The target is a peptidase inhibitor family I36 protein from Streptosporangiaceae, and the sequence used may be one domain of it.

Target sequence: MKQAASSCPSGEICLWREKNYNGVPWRWSPSDGTRALPRNMLNHVYSFYASASGCFIDSGGERRRVSPGHFSRVYNTNFGTKVDTIAPFC

Starting nanobody (VHH): QVQLQESGGGLVQAGGSLKLSCTASGLTSGLANMGWFRQIARKKREFVASILTEGGSTNYLDSVKGRFIISRDDAKNTLYLQMNSLKPEDTAVYYCAADRSLDEELDPDFVQYWGQGTQVTVSS

Co-folded model of the target and the binder:
């Protein structure tokens, strides 16, 4: 949690392929606009830390708003393994 | 810098009902995962129920499914546990727990904030 915050700059949302923030995160900011996740991240968001607001969109079109300070160490059992898009707004 | 305060505990006969409340104060913005744990003396805390957002995803210990209903009112920063059909084995100190995670499960080893606990005693 503290390590994830230091690895995710203010104004960004950071996504990891592995639980517990292991490895190098994929970083996104709202100014990037709506983005499909990279191929290696599709359906493999297993942890995240939000230092900005944003919206996770799953493969079925379901949306989940996130706010600064939101996180998951183990985002693997429901929404996290289905996320394929990130957007500035829900 | 979040404080959780439980209320609503007490003594009740088996088959009865109680409603627990937990009010959050302080820097409560962004609290996402909230739930209840319970503890019998000399035993580790047992997960009871969790809820991710108002009206959102809920999770229950198998032995309380159908009897306990978790809910929250985010406008009041308050978490509730409606406990029905109470049994003597439900006797415990009940703790409110919260963090900013979007995990499906509320892991007691990583919970950010705990309440002080409220005693529930179910007599036979």

The site comprises target strand residues F48, R64–V66 and G69–S72, loop residues M1, S67, R73–Y75, T77 and N78, and helical F79. The nanobody initially meets it mostly through CDR3. Numbering is sequential along each chain rather than by an antibody scheme. All structures and outcomes here are computed predictions, untested by experiment.

## Mutant 1: position 100

The first substitution is R100→N in CDR3. The arginine packs against target G69, H70 and F71, and forms a backbone hydrogen bond with F71. The change is computed to be favorable. Asparagine keeps these contacts, while binder E104 stops packing on target T77. Contacts do not explain the gain, though shedding positive charge may suit an arginine-bearing site. This mutant becomes the parent sequence, the basis for further comparison.

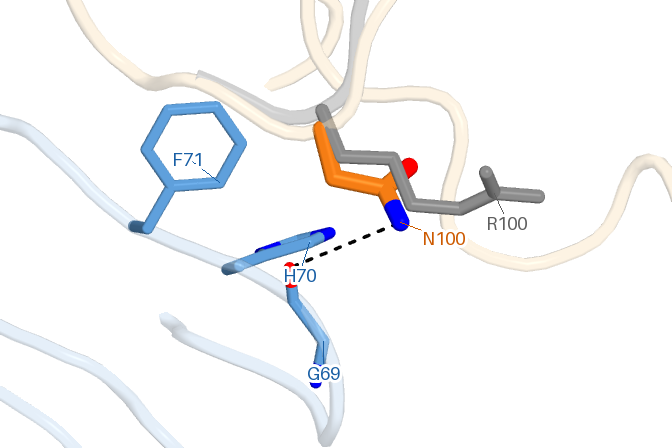
R100→N beside target G69, H70 and F71, with the old side chain gray, the new one orange and target residues blue. In every panel, a dashed line is a polar contact in that particular model; the description keeps to bonds found in a majority of the models.

## Mutant 2: position 102

L102→I alters a CDR3 leucine that rests on target F48 and pairs its backbone with F71. The predicted effect is negative, and no reliable complex emerges. Isoleucine is equally hydrophobic, but branching next to the backbone may fit poorly here. Leucine stays.

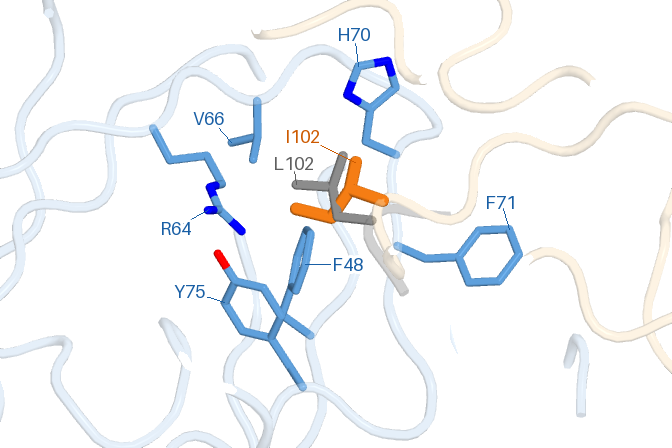
L102→I near target F48, V66, H70 and F71.

## Mutant 3: all three CDRs

In A32→H/E54→D/S101→V/Q112→S, the original A32 touches target H70, E54 forms a salt bridge with R65, and S101 lies against F71; Q112 has no lasting partner. The set is computed to be strongly unfavorable and is dropped. With the binding mode uncertain, no single substitution can be blamed.

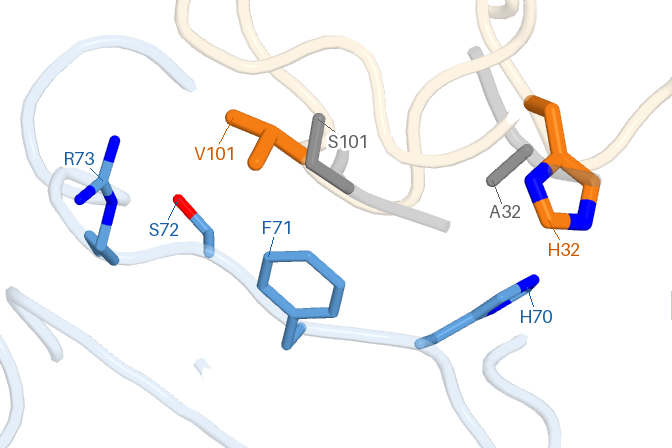
S101→V and A32→H with target H70 through R73.

## Mutant 4: position 100

N100→D puts a charge on the residue lying along target G69, H70 and F71. Its predicted effect is negative. Aspartate makes the same contacts, so any cost may lie in partly burying a carboxylate without a partner. The parent sequence keeps asparagine.

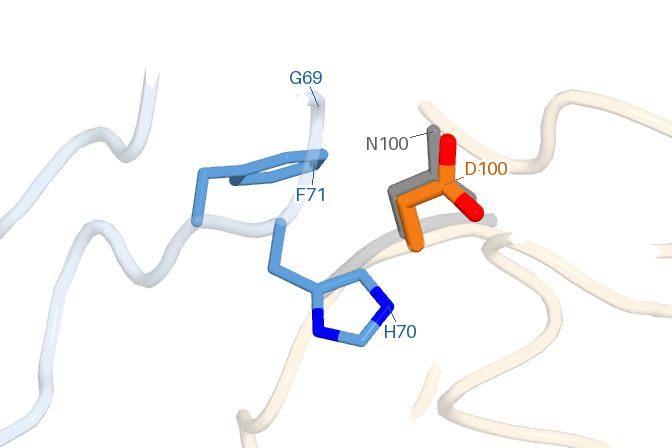
N100→D alongside target G69, H70 and F71.

## Mutant 5: four CDR3 positions

D99→Y/N100→D/S101→T/E104→F replaces D99, which has no regular target contact, N100 and S101, which both touch target F71, and E104, which rests on N78. The predicted effect is large and negative, and the parent sequence stands. The nanobody cannot be placed reliably. D100 is unfavorable alone, but the other substitutions may add to the loss.

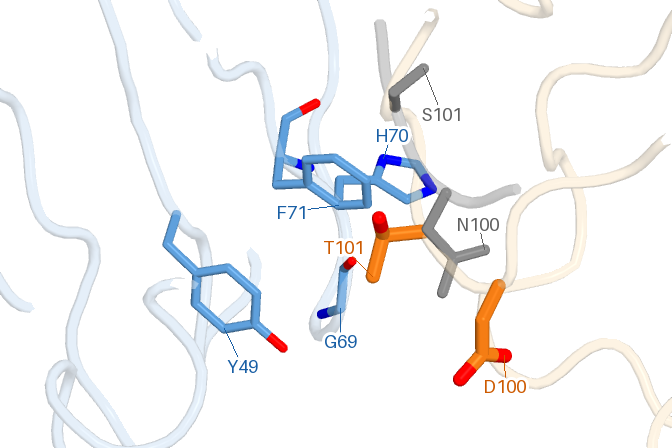
N100→D and S101→T, overlaid on the earlier design's pose, near target Y49, G69, H70 and F71.

## Mutant 6: positions 103 and 110

D103→W/F110→Y changes an aspartate that hydrogen-bonds to target S72 and a phenylalanine that packs on R73. This pair is computed to be very unfavorable and is not kept. The modelled arrangement is unreliable. Exchanging a small acid for a bulky ring is a plausible cause, although the tyrosine is not tested separately.

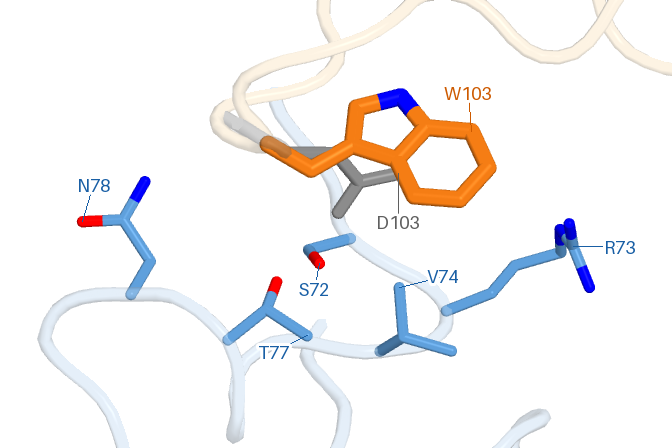
D103→W near target S72, R73 and V74.

## Mutant 7: CDR1 and CDR3

G30→T/A32→P/D103→E/F110→V involves both loops. Beforehand, G30 makes a backbone hydrogen bond to target H70, A32 packs on H70, D103 bonds to S72, and F110 leans on R73. The predicted effect is positive, and all four enter the parent sequence.

E103 lies along target S72–V74, forming a salt bridge with R73 and a hydrogen bond to its backbone. P32 retains the H70 contact and binder L102 gains one, while T30 and V110 only graze the target. Glutamate's extra reach may help, but the credit belongs to the group.

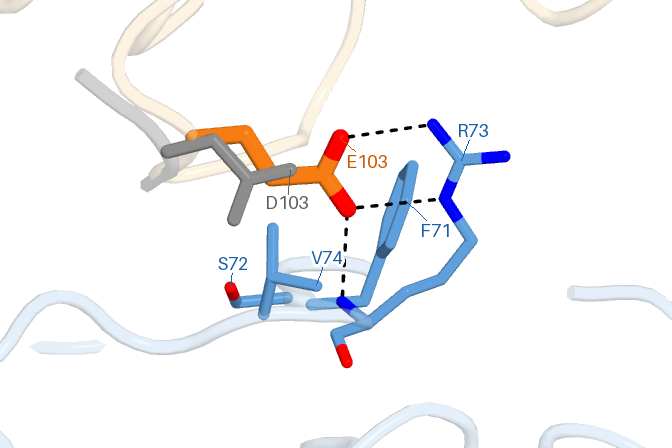
D103→E with target F71, S72, R73 and V74.

## Mutant 8: position 102

L102→F enlarges a side chain now touching target F48, R64 and H70. The substitution is computed to be favorable and is adopted. Phenylalanine packs against target F48, V66, H70 and Y75, keeps the F71 backbone pairing and adds a backbone hydrogen bond to N78. The ring probably fills this largely aromatic patch more completely.

Elsewhere, binder T30 and E54 gain hydrogen bonds to target H70 and the R65 backbone, respectively. Target R73 loses its packing with binder E103 and its salt bridge with D107.

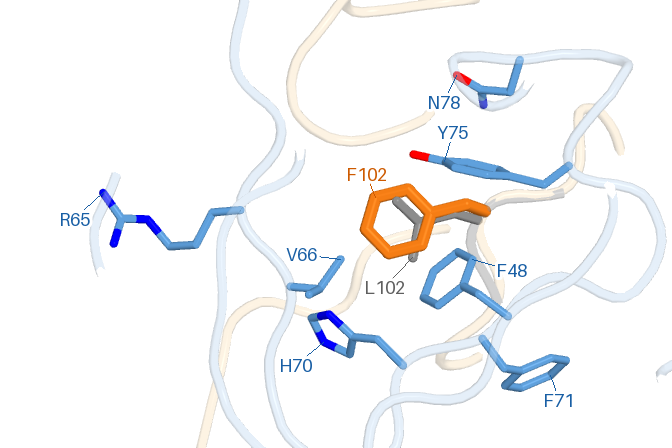
L102→F among target F48, V66, H70, F71, Y75 and N78.

## Mutant 9: position 104

E104→H replaces a glutamate that only brushes target T77. The predicted effect is neutral, so the parent sequence is unchanged. Histidine finds no consistent partner, though binder E103 regains packing on target R73. In this background, position 104 seems to contribute little.

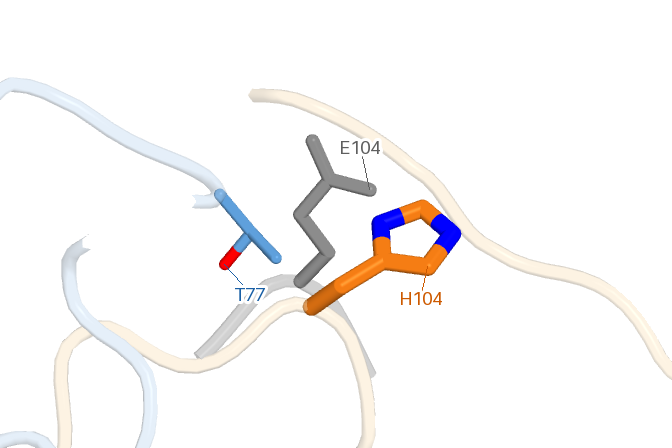
E104→H next to target T77.

## Mutant 10: position 103

E103→F exchanges the glutamate that packs on target S72 and V74 and holds R73 by a salt bridge and a hydrogen bond. The result is computed to be strongly unfavorable. Phenylalanine touches only V74, and new packing between binder V110 and target F71 does not compensate. Losing both polar links probably explains the decline, and glutamate is retained.

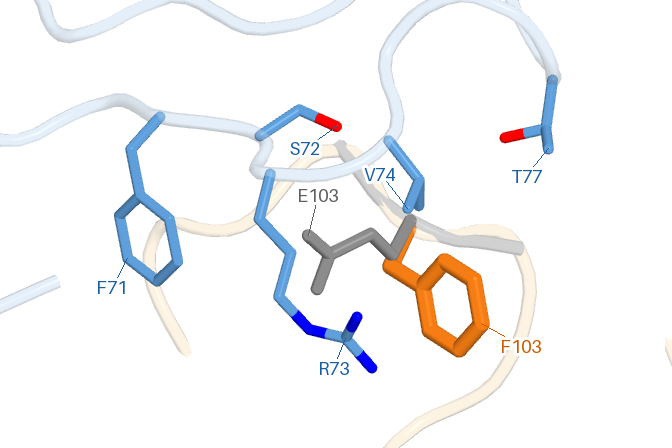
E103→F beside target S72, R73 and V74.

## Mutant 11: CDR2 and CDR3

Next comes E54→Q/N100→D/F102→L/V110→D. In the parent sequence, E54 bonds to the target's R65 backbone, N100 lies along G69–F71, F102 occupies the F48 patch, and V110 lacks a stable contact. A large negative effect is predicted, and the set is discarded.

Q54 keeps its bond and adds packing, and D110 gains a salt bridge with target R73. However, D100 loses target G69, L102 loses V66, and T30 loses its H70 bond. D100 and L102 each fare worse in single comparisons, making them likely contributors.

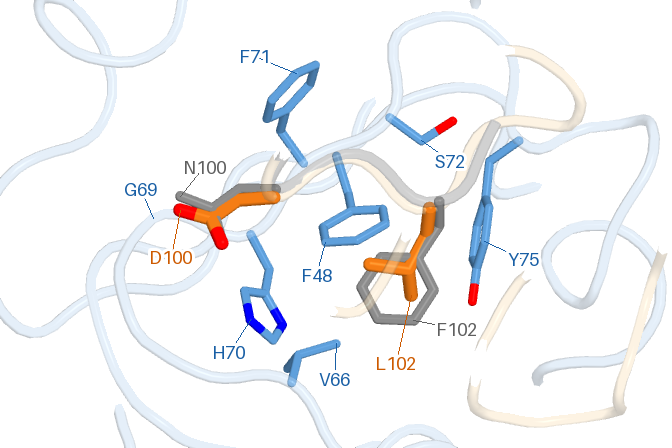
F102→L and N100→D with target F48, V66, G69, H70, F71 and Y75.

## Mutant 12: positions 55 and 104

G55→D/E104→H alters two residues that lightly touch target R64 and T77, respectively. The pair is computed to be favorable and joins the parent sequence. H104 now packs on target T77 and N78 and hydrogen-bonds to the T77 backbone. D55 makes no persistent contact, but neighboring E54 trades its bond to target R65 for a salt bridge with R64 and packing and hydrogen bonding with Y75.

Since H104 alone is neutral, D55 appears to matter, perhaps by repositioning CDR2. Whether it needs H104 is untested.

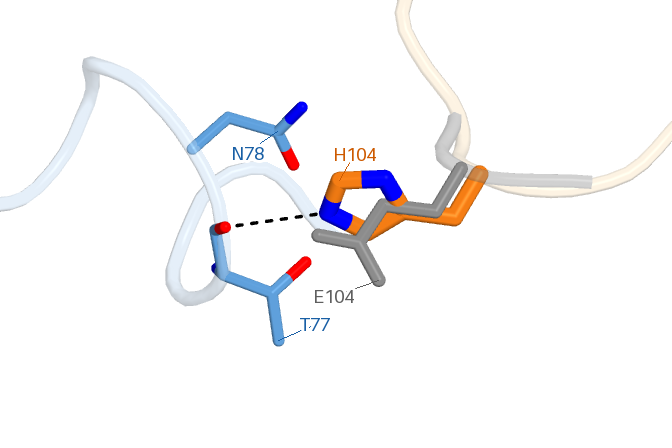
E104→H against target T77 and N78.

## Mutant 13: three aspartates and an alanine

P32→A/E54→D/E103→D/H104→D shrinks four side chains. P32 packs on target H70, E54 engages R64, Y75 and N78, E103 holds R73, and H104 meets T77 and N78. The predicted effect is strongly negative, so none is kept. The salt bridges at 54 and 103 survive, but D54 loses target Y75, and A32 and D104 scarcely reach their partners. Charge pairing apparently cannot make up for the lost contacts.

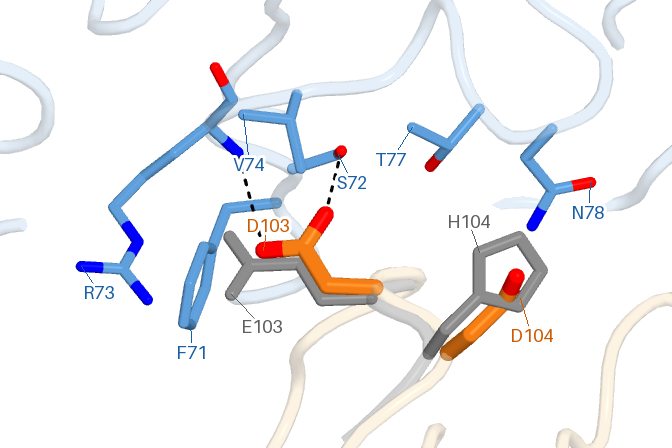
E103→D and H104→D near target S72, R73, V74, T77 and N78.

## Mutant 14: positions 52 and 54

L52→K/E54→Y changes a leucine grazing target N78 and the glutamate bonded to R64, Y75 and N78. The combination is computed to be unfavorable and is set aside. Y54 still touches target R64 and bonds to N78, but the salt bridge and Y75 contacts disappear. K52 finds no partner, and binder H104 loses target N78. Replacing negative charge with positive near R64 may be costly.

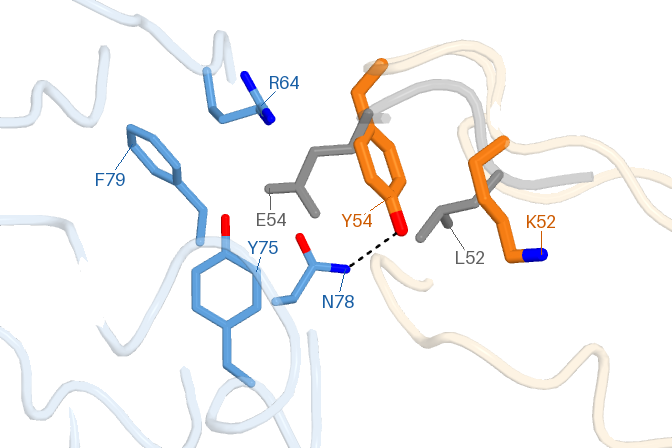
E54→Y and L52→K with target R64, Y75, N78 and F79.

## Mutant 15: positions 100 and 103

N100→P/E103→D replaces the asparagine along target G69–F71 and the glutamate paired with R73. Here the predicted effect is large and negative, leaving the parent sequence in place. P100 keeps the F71 backbone bond but loses G69. D103 hydrogen-bonds to target S72 and the R73 and V74 backbone, yet neither it nor binder D107 retains a salt bridge with R73. Shorter reach, proline's rigidity, or both could be responsible.

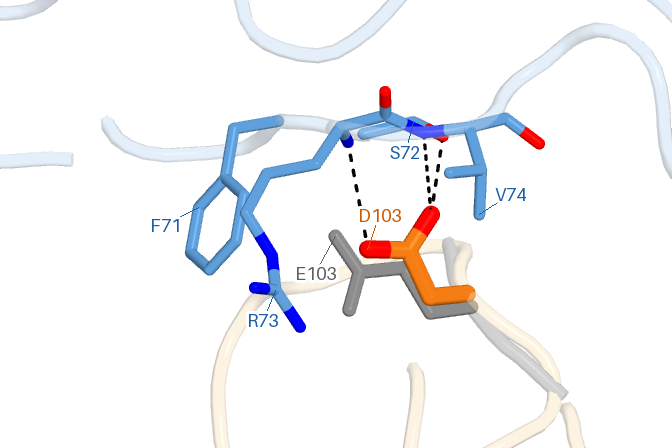
E103→D beside target F71, S72, R73 and V74.

## Mutant 16: CDR1 and CDR3

In S29→N/T30→H/N100→Y/F102→D, the original S29 skims target S67 and H70, T30 bonds to H70, and N100 and F102 both pair with the F71 backbone, F102 also filling the F48 patch. The mutant is computed to be highly unfavorable and is not adopted. No dependable complex is obtained. A carboxylate in the hydrophobic patch is a likely problem, though its effect is not isolated.

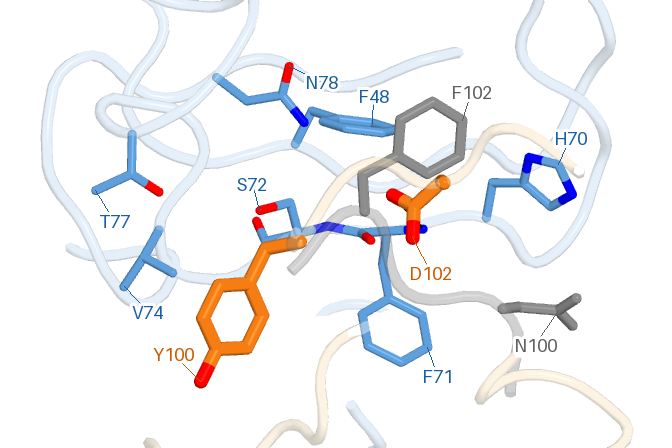
F102→D and N100→Y near target F48, H70 and F71.

## The final design and its site

The best design is mutant 12, carrying G30→T/A32→P/G55→D/R100→N/L102→F/D103→E/E104→H/F110→V. It is computed to be far more favorable than the start, and its interface is modelled with confidence.

Final sequence: QVQLQESGGGLVQAGGSLKLSCTASGLTSTLPNMGWFRQIARKKREFVASILTEDGSTNYLDSVKGRFIISRDDAKNTLYLQMNSLKPEDTAVYYCAADNSFEHELDPDVVQYWGQGTQVTVSS

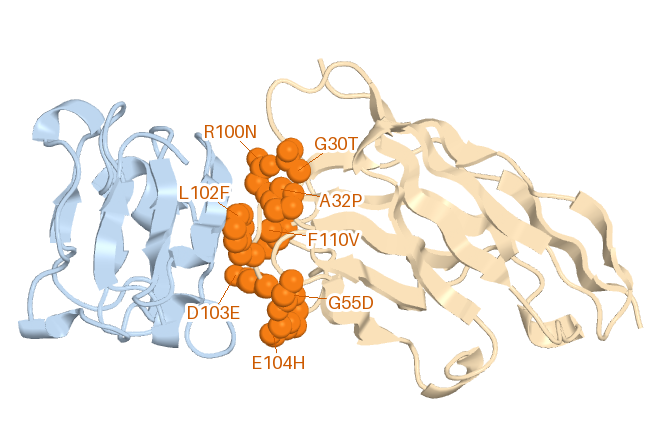
The final complex, with the target pale blue, the binder pale orange and side chains differing from the start as orange spheres.

The predictions favor a CDR3 whose backbone pairs with target F71 at binder positions 100 and 102. They prefer neutral asparagine at 100 and phenylalanine at 102, against target F48, V66, H70 and Y75. Glutamate at 103 reaches target R73, supported by binder D107. Around this core, binder T30 and P32 meet target H70, E54 engages R64, Y75 and N78, and H104 meets T77 and N78 when accompanied by D55. Evidence for these outer positions, and for glutamate over aspartate at 103, comes from combined substitutions.

The predictions argue against aspartate at 100, isoleucine at 102 and phenylalanine at 103. Less directly, they disfavor charge at 102 and shortening or replacing the glutamate at 54.